How can a binder grip oily rings and satisfy charged side chains within the same patch of surface? That is the problem posed by this site on a VOC family protein from Chloroflexota, where loops and strands bring phenylalanines and prolines together with acidic and basic residues. Every structure and binding effect described here is predicted by computation, not measured.

The target sequence is: MREDGMQVKGLTWLGLRTTQFEEMVKFFRDVMGMQPIRDDPEIAGFQLTNGTQLELYRPEEPFHAFFTTGPVVAFWVDDVDAARATMEAAGIEFIGPIQRAGKTRWNHFRAPDGTVFEILSRADEES

The starting binder, a nanobody, is: QVQLQESGGGLVQAGGSLRLSCAASGNIDSFYGVGWYRQAPGKEREFVAAIVVDGTLLYADSVKGRFTISRDNAKNTVYLQMNSLKPEDTAVYYCASGAPRYWGQGTQVTVSS

Predicted structure:
Amino acid sequence: MREDGMQVKGLTWLGLRTTQFEEMVKFFRDVMGMQPIRDDPEIAGFQLTNGTQLELYRPEEPFHAFFTTGPVVAFWVDDVDAARATMEAAGIEFIGPIQRAGKTRWNHFRAPDGTVFEILSRADEES
Amino acid sequence: QVQLQESGGGLVQAGGSLRLSCAASGNIDSFYGVGWYRQAPGKEREFVAAIVVDGTLLYADSVKGRFTISRDNAKNTVYLQMNSLKPEDTAVYYCASGAPRYWGQGTQVTVSS
Repeated sequence: MREDGMQVKGLTWLGLRTTQFEEMVKFFRDVMGMQPIRDDPEIAGFQLTNGTQLELYRPEEPFHAFFTTGPVVAFWVDDVDAARATMEAAGIEFIGPIQRAGKTRWNHFRAPDGTVFEILSRADEES
Repeated sequence: QVQLQESGGGLVQAGGSLRLSCAASGNIDSFYGVGWYRQAPGKEREFVAAIVVDGTLLYADSVKGRFTISRDNAKNTVYLQMNSLKPEDTAVYYCASGAPRYWGQGTQVTVSS
């Protein structure tokens, strides 16, 4: 058990910016059989049965313009604030401030090779 | 839950100015990436301007030099200053957050010749 409040508990979200938005939406919906959960012209969302979400973004969607290194995976951690502090002490570059919506916290970062990833925490999803 | 509320729309003569506001409410602890889109009758909604989470400002080519997006952190509000307005800017303007995606209800901007 890590004493710095960080334990990576799994993968919880995947985001992909794609120049082939319509084709990729059809692929995940029709070939992979994923359940759509979002109706937005620039963002497609899908829910997996294990609770993981997948989102696709058009290149014109501005808020994920930095998704340039392939699929972005979110690592589920206990506490995004504590994890960021530990990772910054190890030299990891974070992109923007910690984001918050309700009980969810998240933050994007660049791995040592420049690959974009995310850490994410949610309030109490287990009994 | 998060709610986005636009204000500041209206009727203005060509060459005039308006400032739109987008206020976030609900259970957001901090303001995150927010942008403006617009939709004219019979046209698809198009991107206008955004503030990305890293502070980068993005503008559609059609508004560069005329529109300025800004943020008031204390009020959790994003503004769109629209100068040198043209009849082609007539549209319903929508505020939107990046992720998670939320939309406002829209505010009408009408630019008369």

Numbering runs sequentially along each chain, not by an antibody scheme. Each candidate makes one replacement in the parent, the best design up to that point.

Is the G35L candidate predicted to bind more tightly or more loosely than the parent? Far more loosely. The binder's Gly35, in CDR1, only grazes target Phe63, and with leucine there the complex has no reliable modelled arrangement. There may be too little room for a side chain.

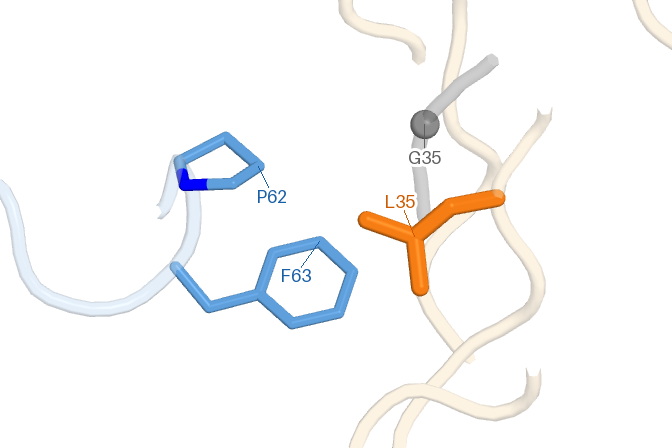
G35L is shown near target Pro62 and Phe63, with the old residue gray, the new one orange and the target's residues blue. The close-ups each come from a single predicted structure, whose polar contacts are dashed; a bond that most other predictions lack is treated as absent in the text.

Is L58K expected to make a stronger binder? No, a weaker one. The binder's Leu58, in CDR2, rests against target Pro62. Lysine keeps that contact, but binder Arg101 stops packing against target Asp40. A proline ring probably favors the wholly nonpolar neighbor.

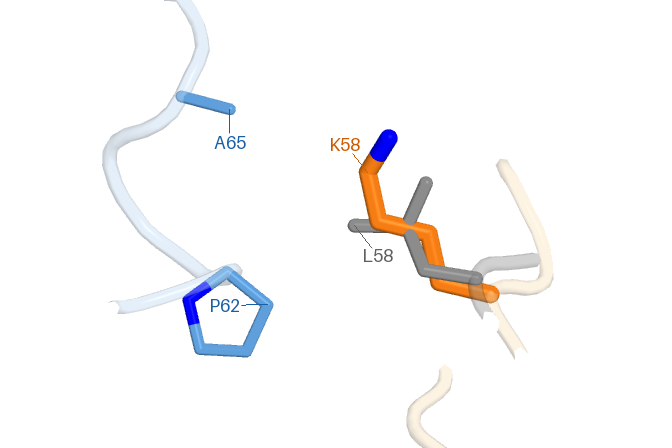
L58K is shown with target Pro62 and Ala65.

Does V53N improve the computed affinity? No, it drops sharply. The binder's Val53, in CDR2, lies against target Phe66 and Gln99, whereas the asparagine candidate finds no convincing placement. A polar amide is likely a poor substitute for hydrocarbon beside the aromatic ring.

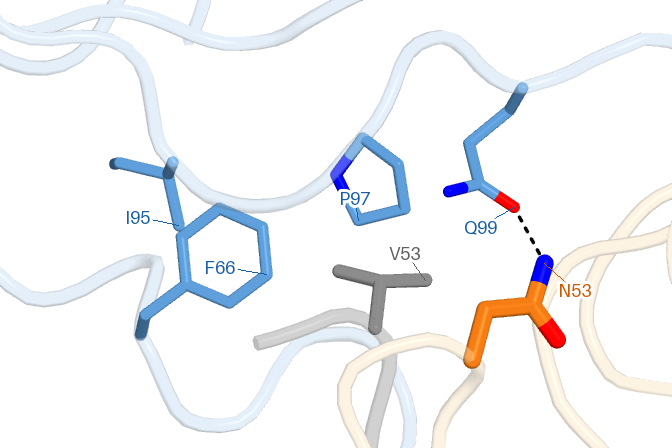
V53N appears with target Phe66, Ile95, Pro97 and Gln99.

Does G35Y cost anything in predicted binding? Yes, a great deal. Glycine's faint contact with target Phe63 gives way to a complex that cannot be placed with confidence. Tyrosine could in principle pair with that ring, but its bulk apparently does not fit.

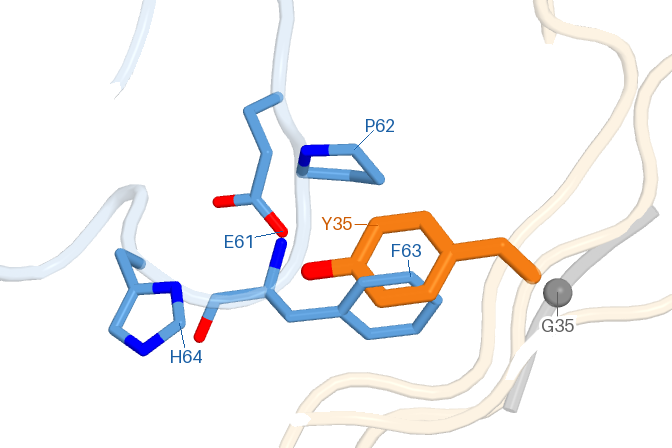
G35Y is laid onto the parent's pose beside target Glu61, Pro62, Phe63 and His64.

Does the G33N candidate bind more tightly or more loosely in the model? More tightly. The binder's Gly33, in CDR1, scarcely reaches target Phe63 and Gln99, while asparagine packs against the first and hydrogen-bonds to the second. These gains seem to outweigh lost packing of binder Pro100 against target Trp106 and binder Arg101 against target Asp40. G33N is carried forward.

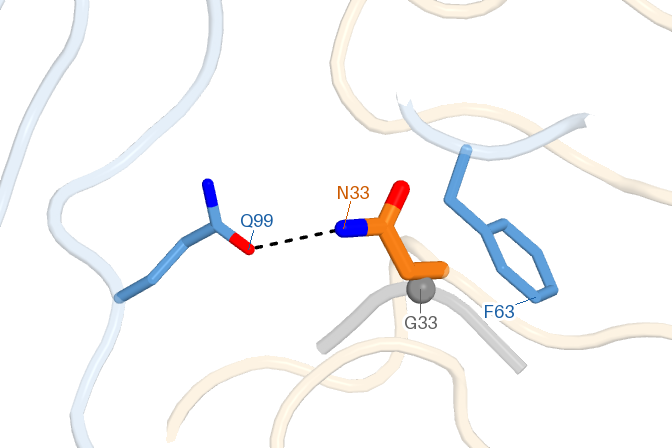
G33N is shown with target Phe63 and Gln99.

Is P100R predicted to be stronger than this new parent? No, weaker. Proline and arginine at this CDR3 position both touch target Ala101, so the contacts do not explain the difference. Proline's rigidity may help shape the loop.

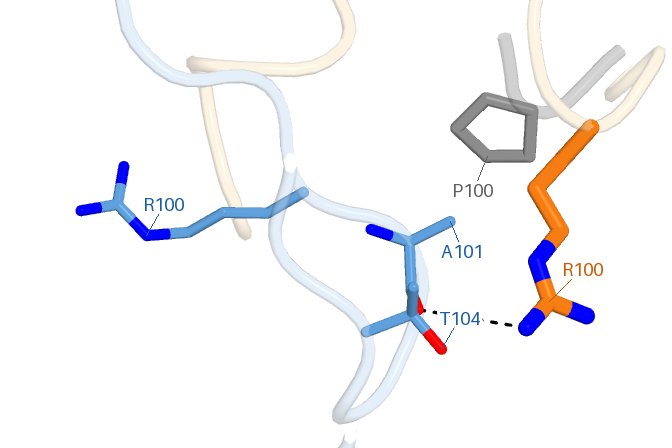
The binder's P100R appears with the target's Arg100, Ala101 and Thr104.

Does G35R raise the expected affinity? No, it falls steeply. The parent's glycine just brushes target Phe63, and arginine leaves the binder without a dependable position. The site has acidic residues that could attract it, but the long side chain probably lacks room.

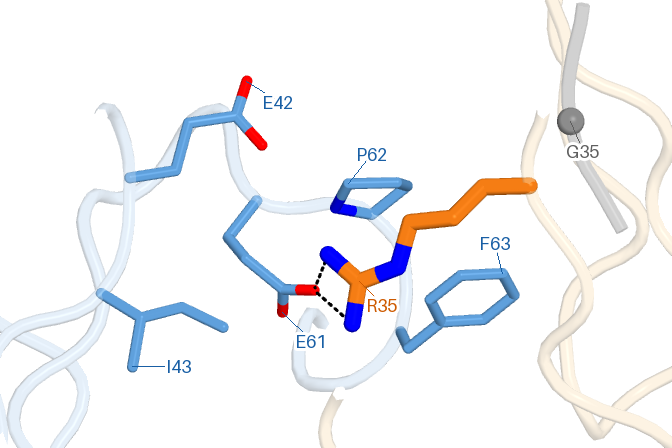
G35R is shown with target Glu42, Ile43, Glu61, Pro62 and Phe63.

Does P100F carry a cost in modelled binding? Yes, a large one. Phenylalanine meets target Ile43 instead of Ala101, and binder Ala50 loses its contact with target Phe63. The binder seems to sit differently, again suggesting that compact, rigid proline helps position CDR3.

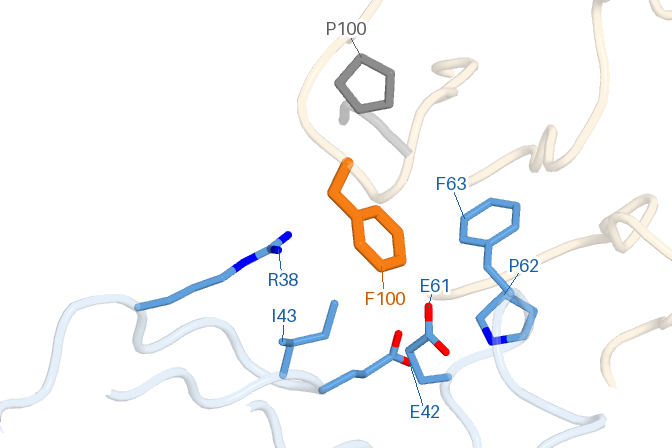
P100F is shown with the parent laid onto the new pose, beside target Arg38, Glu42, Ile43, Glu61, Pro62 and Phe63.

Is A96L predicted to bind more tightly or more loosely? Much more tightly. The binder's Ala96, in CDR3, hardly reaches target Phe63, but leucine presses against the ring, plausibly filling a nonpolar gap. Elsewhere, binder Ser30 gains contact with target Gln99 and a hydrogen bond to the backbone of target Arg100, while binder Val53 now meets target Pro97. A96L joins G33N in the parent.

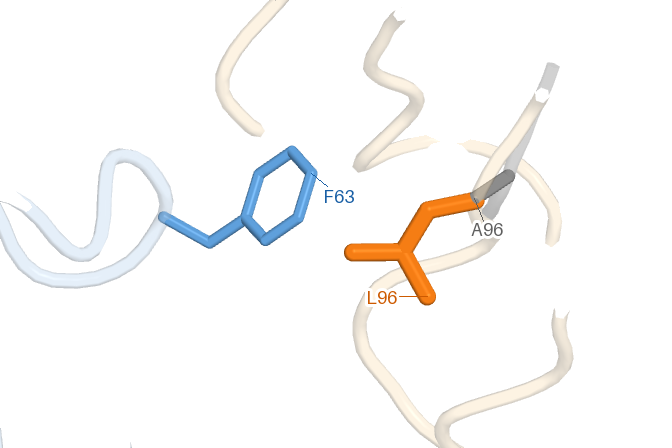
A96L is shown with target Phe63.

Does G35P make a stronger binder in the model? No, a far weaker one. Glycine lightly touches target Phe63, whereas proline yields no trustworthy complex. Its ring adds bulk and restricts the backbone, and either could disturb the fit.

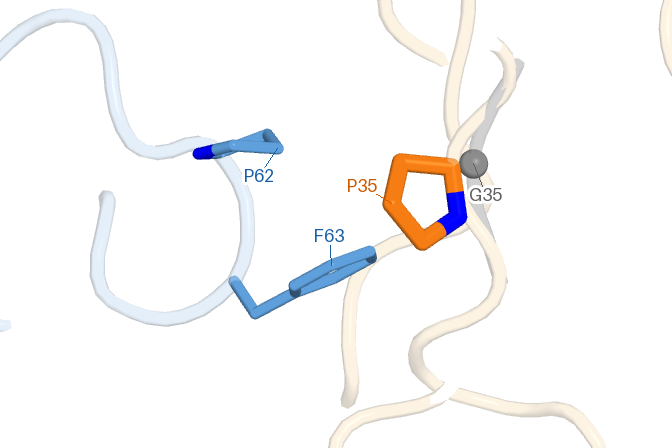
G35P is laid onto the parent's pose near target Pro62 and Phe63.

Does Y32H improve the predicted affinity? No, it stays about level. Both rings at this CDR1 position lie against target Pro97, although with histidine binder Ser30 loses its packing against target Gln99. Either flat ring appears adequate beside the proline. The parent keeps Tyr32.

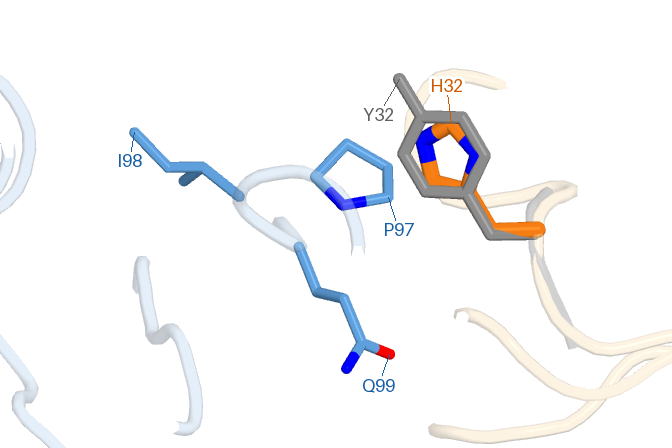
Y32H appears with target Pro97, Ile98 and Gln99.

Does V52F cost any computed binding? Yes, much is lost. The binder's Val52, in CDR2, nestles against target Phe63 and Phe66, while the phenylalanine candidate cannot be reliably positioned. Both side chains are nonpolar, so size or shape is the likely problem.

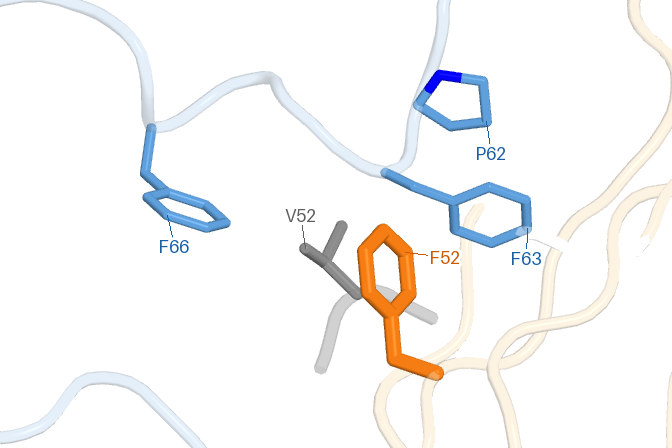
V52F is shown with target Pro62, Phe63 and Phe66.

Is L96Q expected to bind more tightly or more loosely? More loosely. Leucine sits against target Phe63, but glutamine only skims it. Binder Tyr37 also loses its packing against target Glu42, though binder Arg101 no longer lies close to the similarly charged target Arg38. Together with the alanine comparison, this suggests that position 96 needs both reach and nonpolar character.

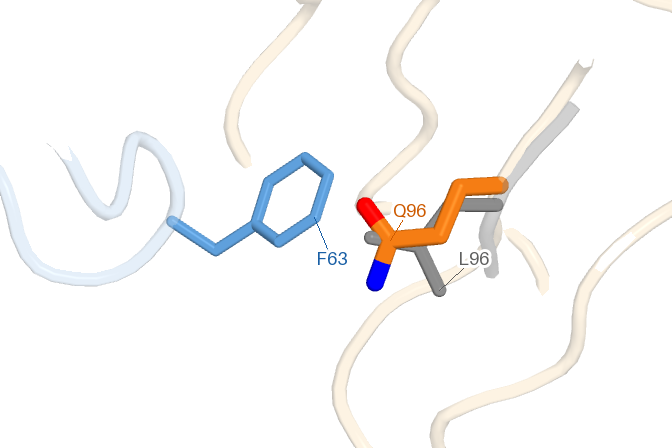
L96Q appears beside target Phe63.

Is G35D a stronger binder by prediction? No, much weaker. Glycine's marginal contact with target Phe63 again gives way to an uncertain arrangement. Since aliphatic, aromatic, basic, cyclic and acidic replacements all fare badly, space or backbone shape probably matters more here than charge.

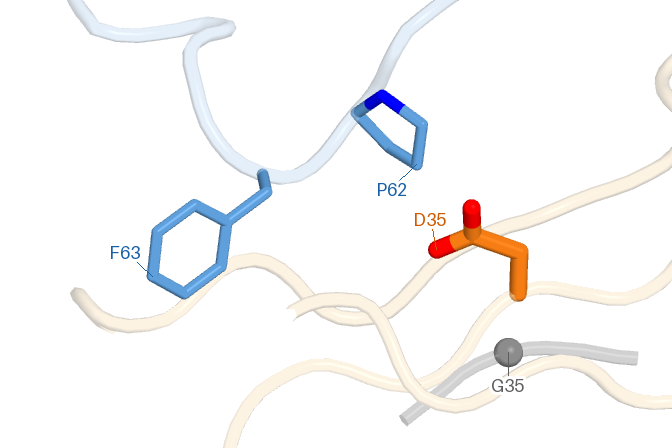
G35D is shown with target Pro62 and Phe63.

Does D54N improve the modelled affinity? No, it drops greatly. Aspartate and asparagine at this CDR2 position both contact target Ile95, but binder Ser30 loses its hydrogen bond to the backbone of target Arg100. Removing the charge may shift the loops indirectly, though the local contact does not explain so large a change.

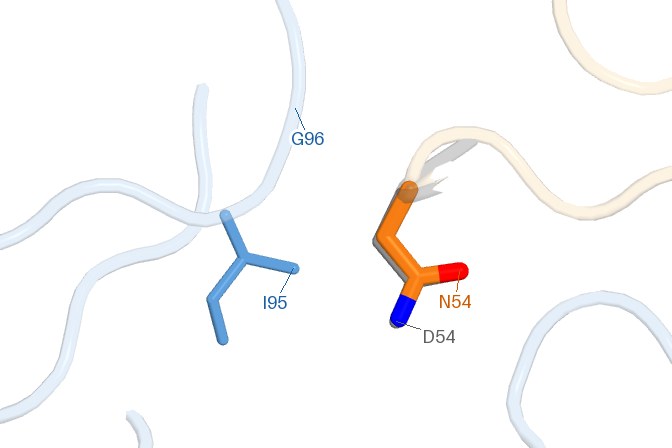
D54N appears with target Ile95 and Gly96.

Does D29W cost anything in expected binding? Yes, the loss is large. The binder's Asp29, in CDR1, touches target Ala101 and hydrogen-bonds to the backbone of target Gly102, whereas tryptophan makes no consistent contact. Binder Ser30 also loses its packing against target Gln99 and its hydrogen bond to the backbone of target Arg100, and binder Val53 leaves target Pro97. A small hydrogen-bond acceptor seems to anchor this stretch of loop.

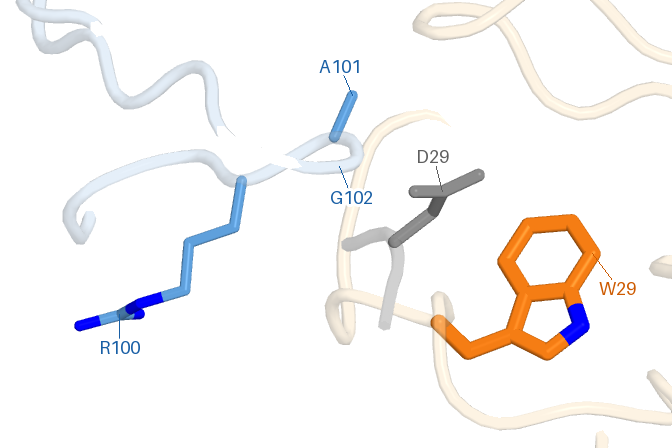
D29W is shown with target Arg100, Ala101 and Gly102.

The best design overall combines G33N and A96L, and is predicted to bind far better than the starting nanobody.

Its sequence is: QVQLQESGGGLVQAGGSLRLSCAASGNIDSFYNVGWYRQAPGKEREFVAAIVVDGTLLYADSVKGRFTISRDNAKNTVYLQMNSLKPEDTAVYYCLSGAPRYWGQGTQVTVSS

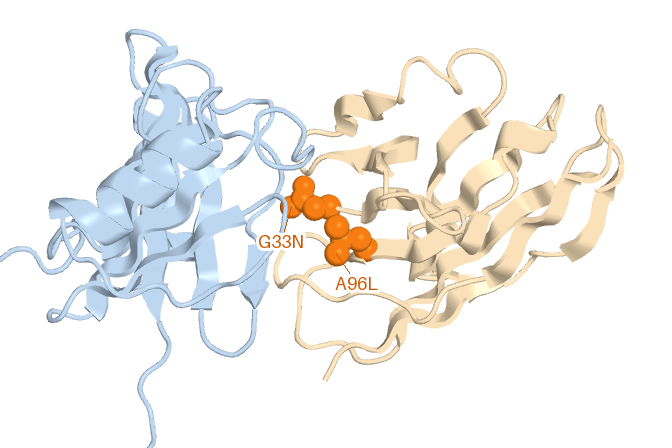
The final complex is shown with the target pale blue, the binder pale orange, and the G33N and A96L side chains as orange spheres.

The predictions favor a binder that surrounds target Phe63 and its neighbors with closely fitted, mostly nonpolar side chains. Binder Leu96 and Val52 meet that ring, Val52 and Val53 cover target Phe66, and Phe47, Ala50 and Leu58 lie against target Pro62. Binder Asn33 links this patch to a polar neighbor, touching target Phe63 while hydrogen-bonding to target Gln99.

Around that core, the favored design holds the target's backbone at Arg100 and Gly102 through binder Ile28, Asp29 and Ser30. Binder Arg101 forms salt bridges with target Asp40, Glu42 and Glu61, and binder Tyr37 hydrogen-bonds to target Glu42, though no replacement tests either of these two binder residues. Binder position 32 accepts tyrosine or histidine.

The predictions also favor keeping the binder's Gly35, Asp54 and Pro100. They argue against large aromatic rings at positions 29 and 52, and against polar or charged replacements at 53, 58 and 96. Added bulk appears to help where it reaches a partner of matching chemistry and has room to do so.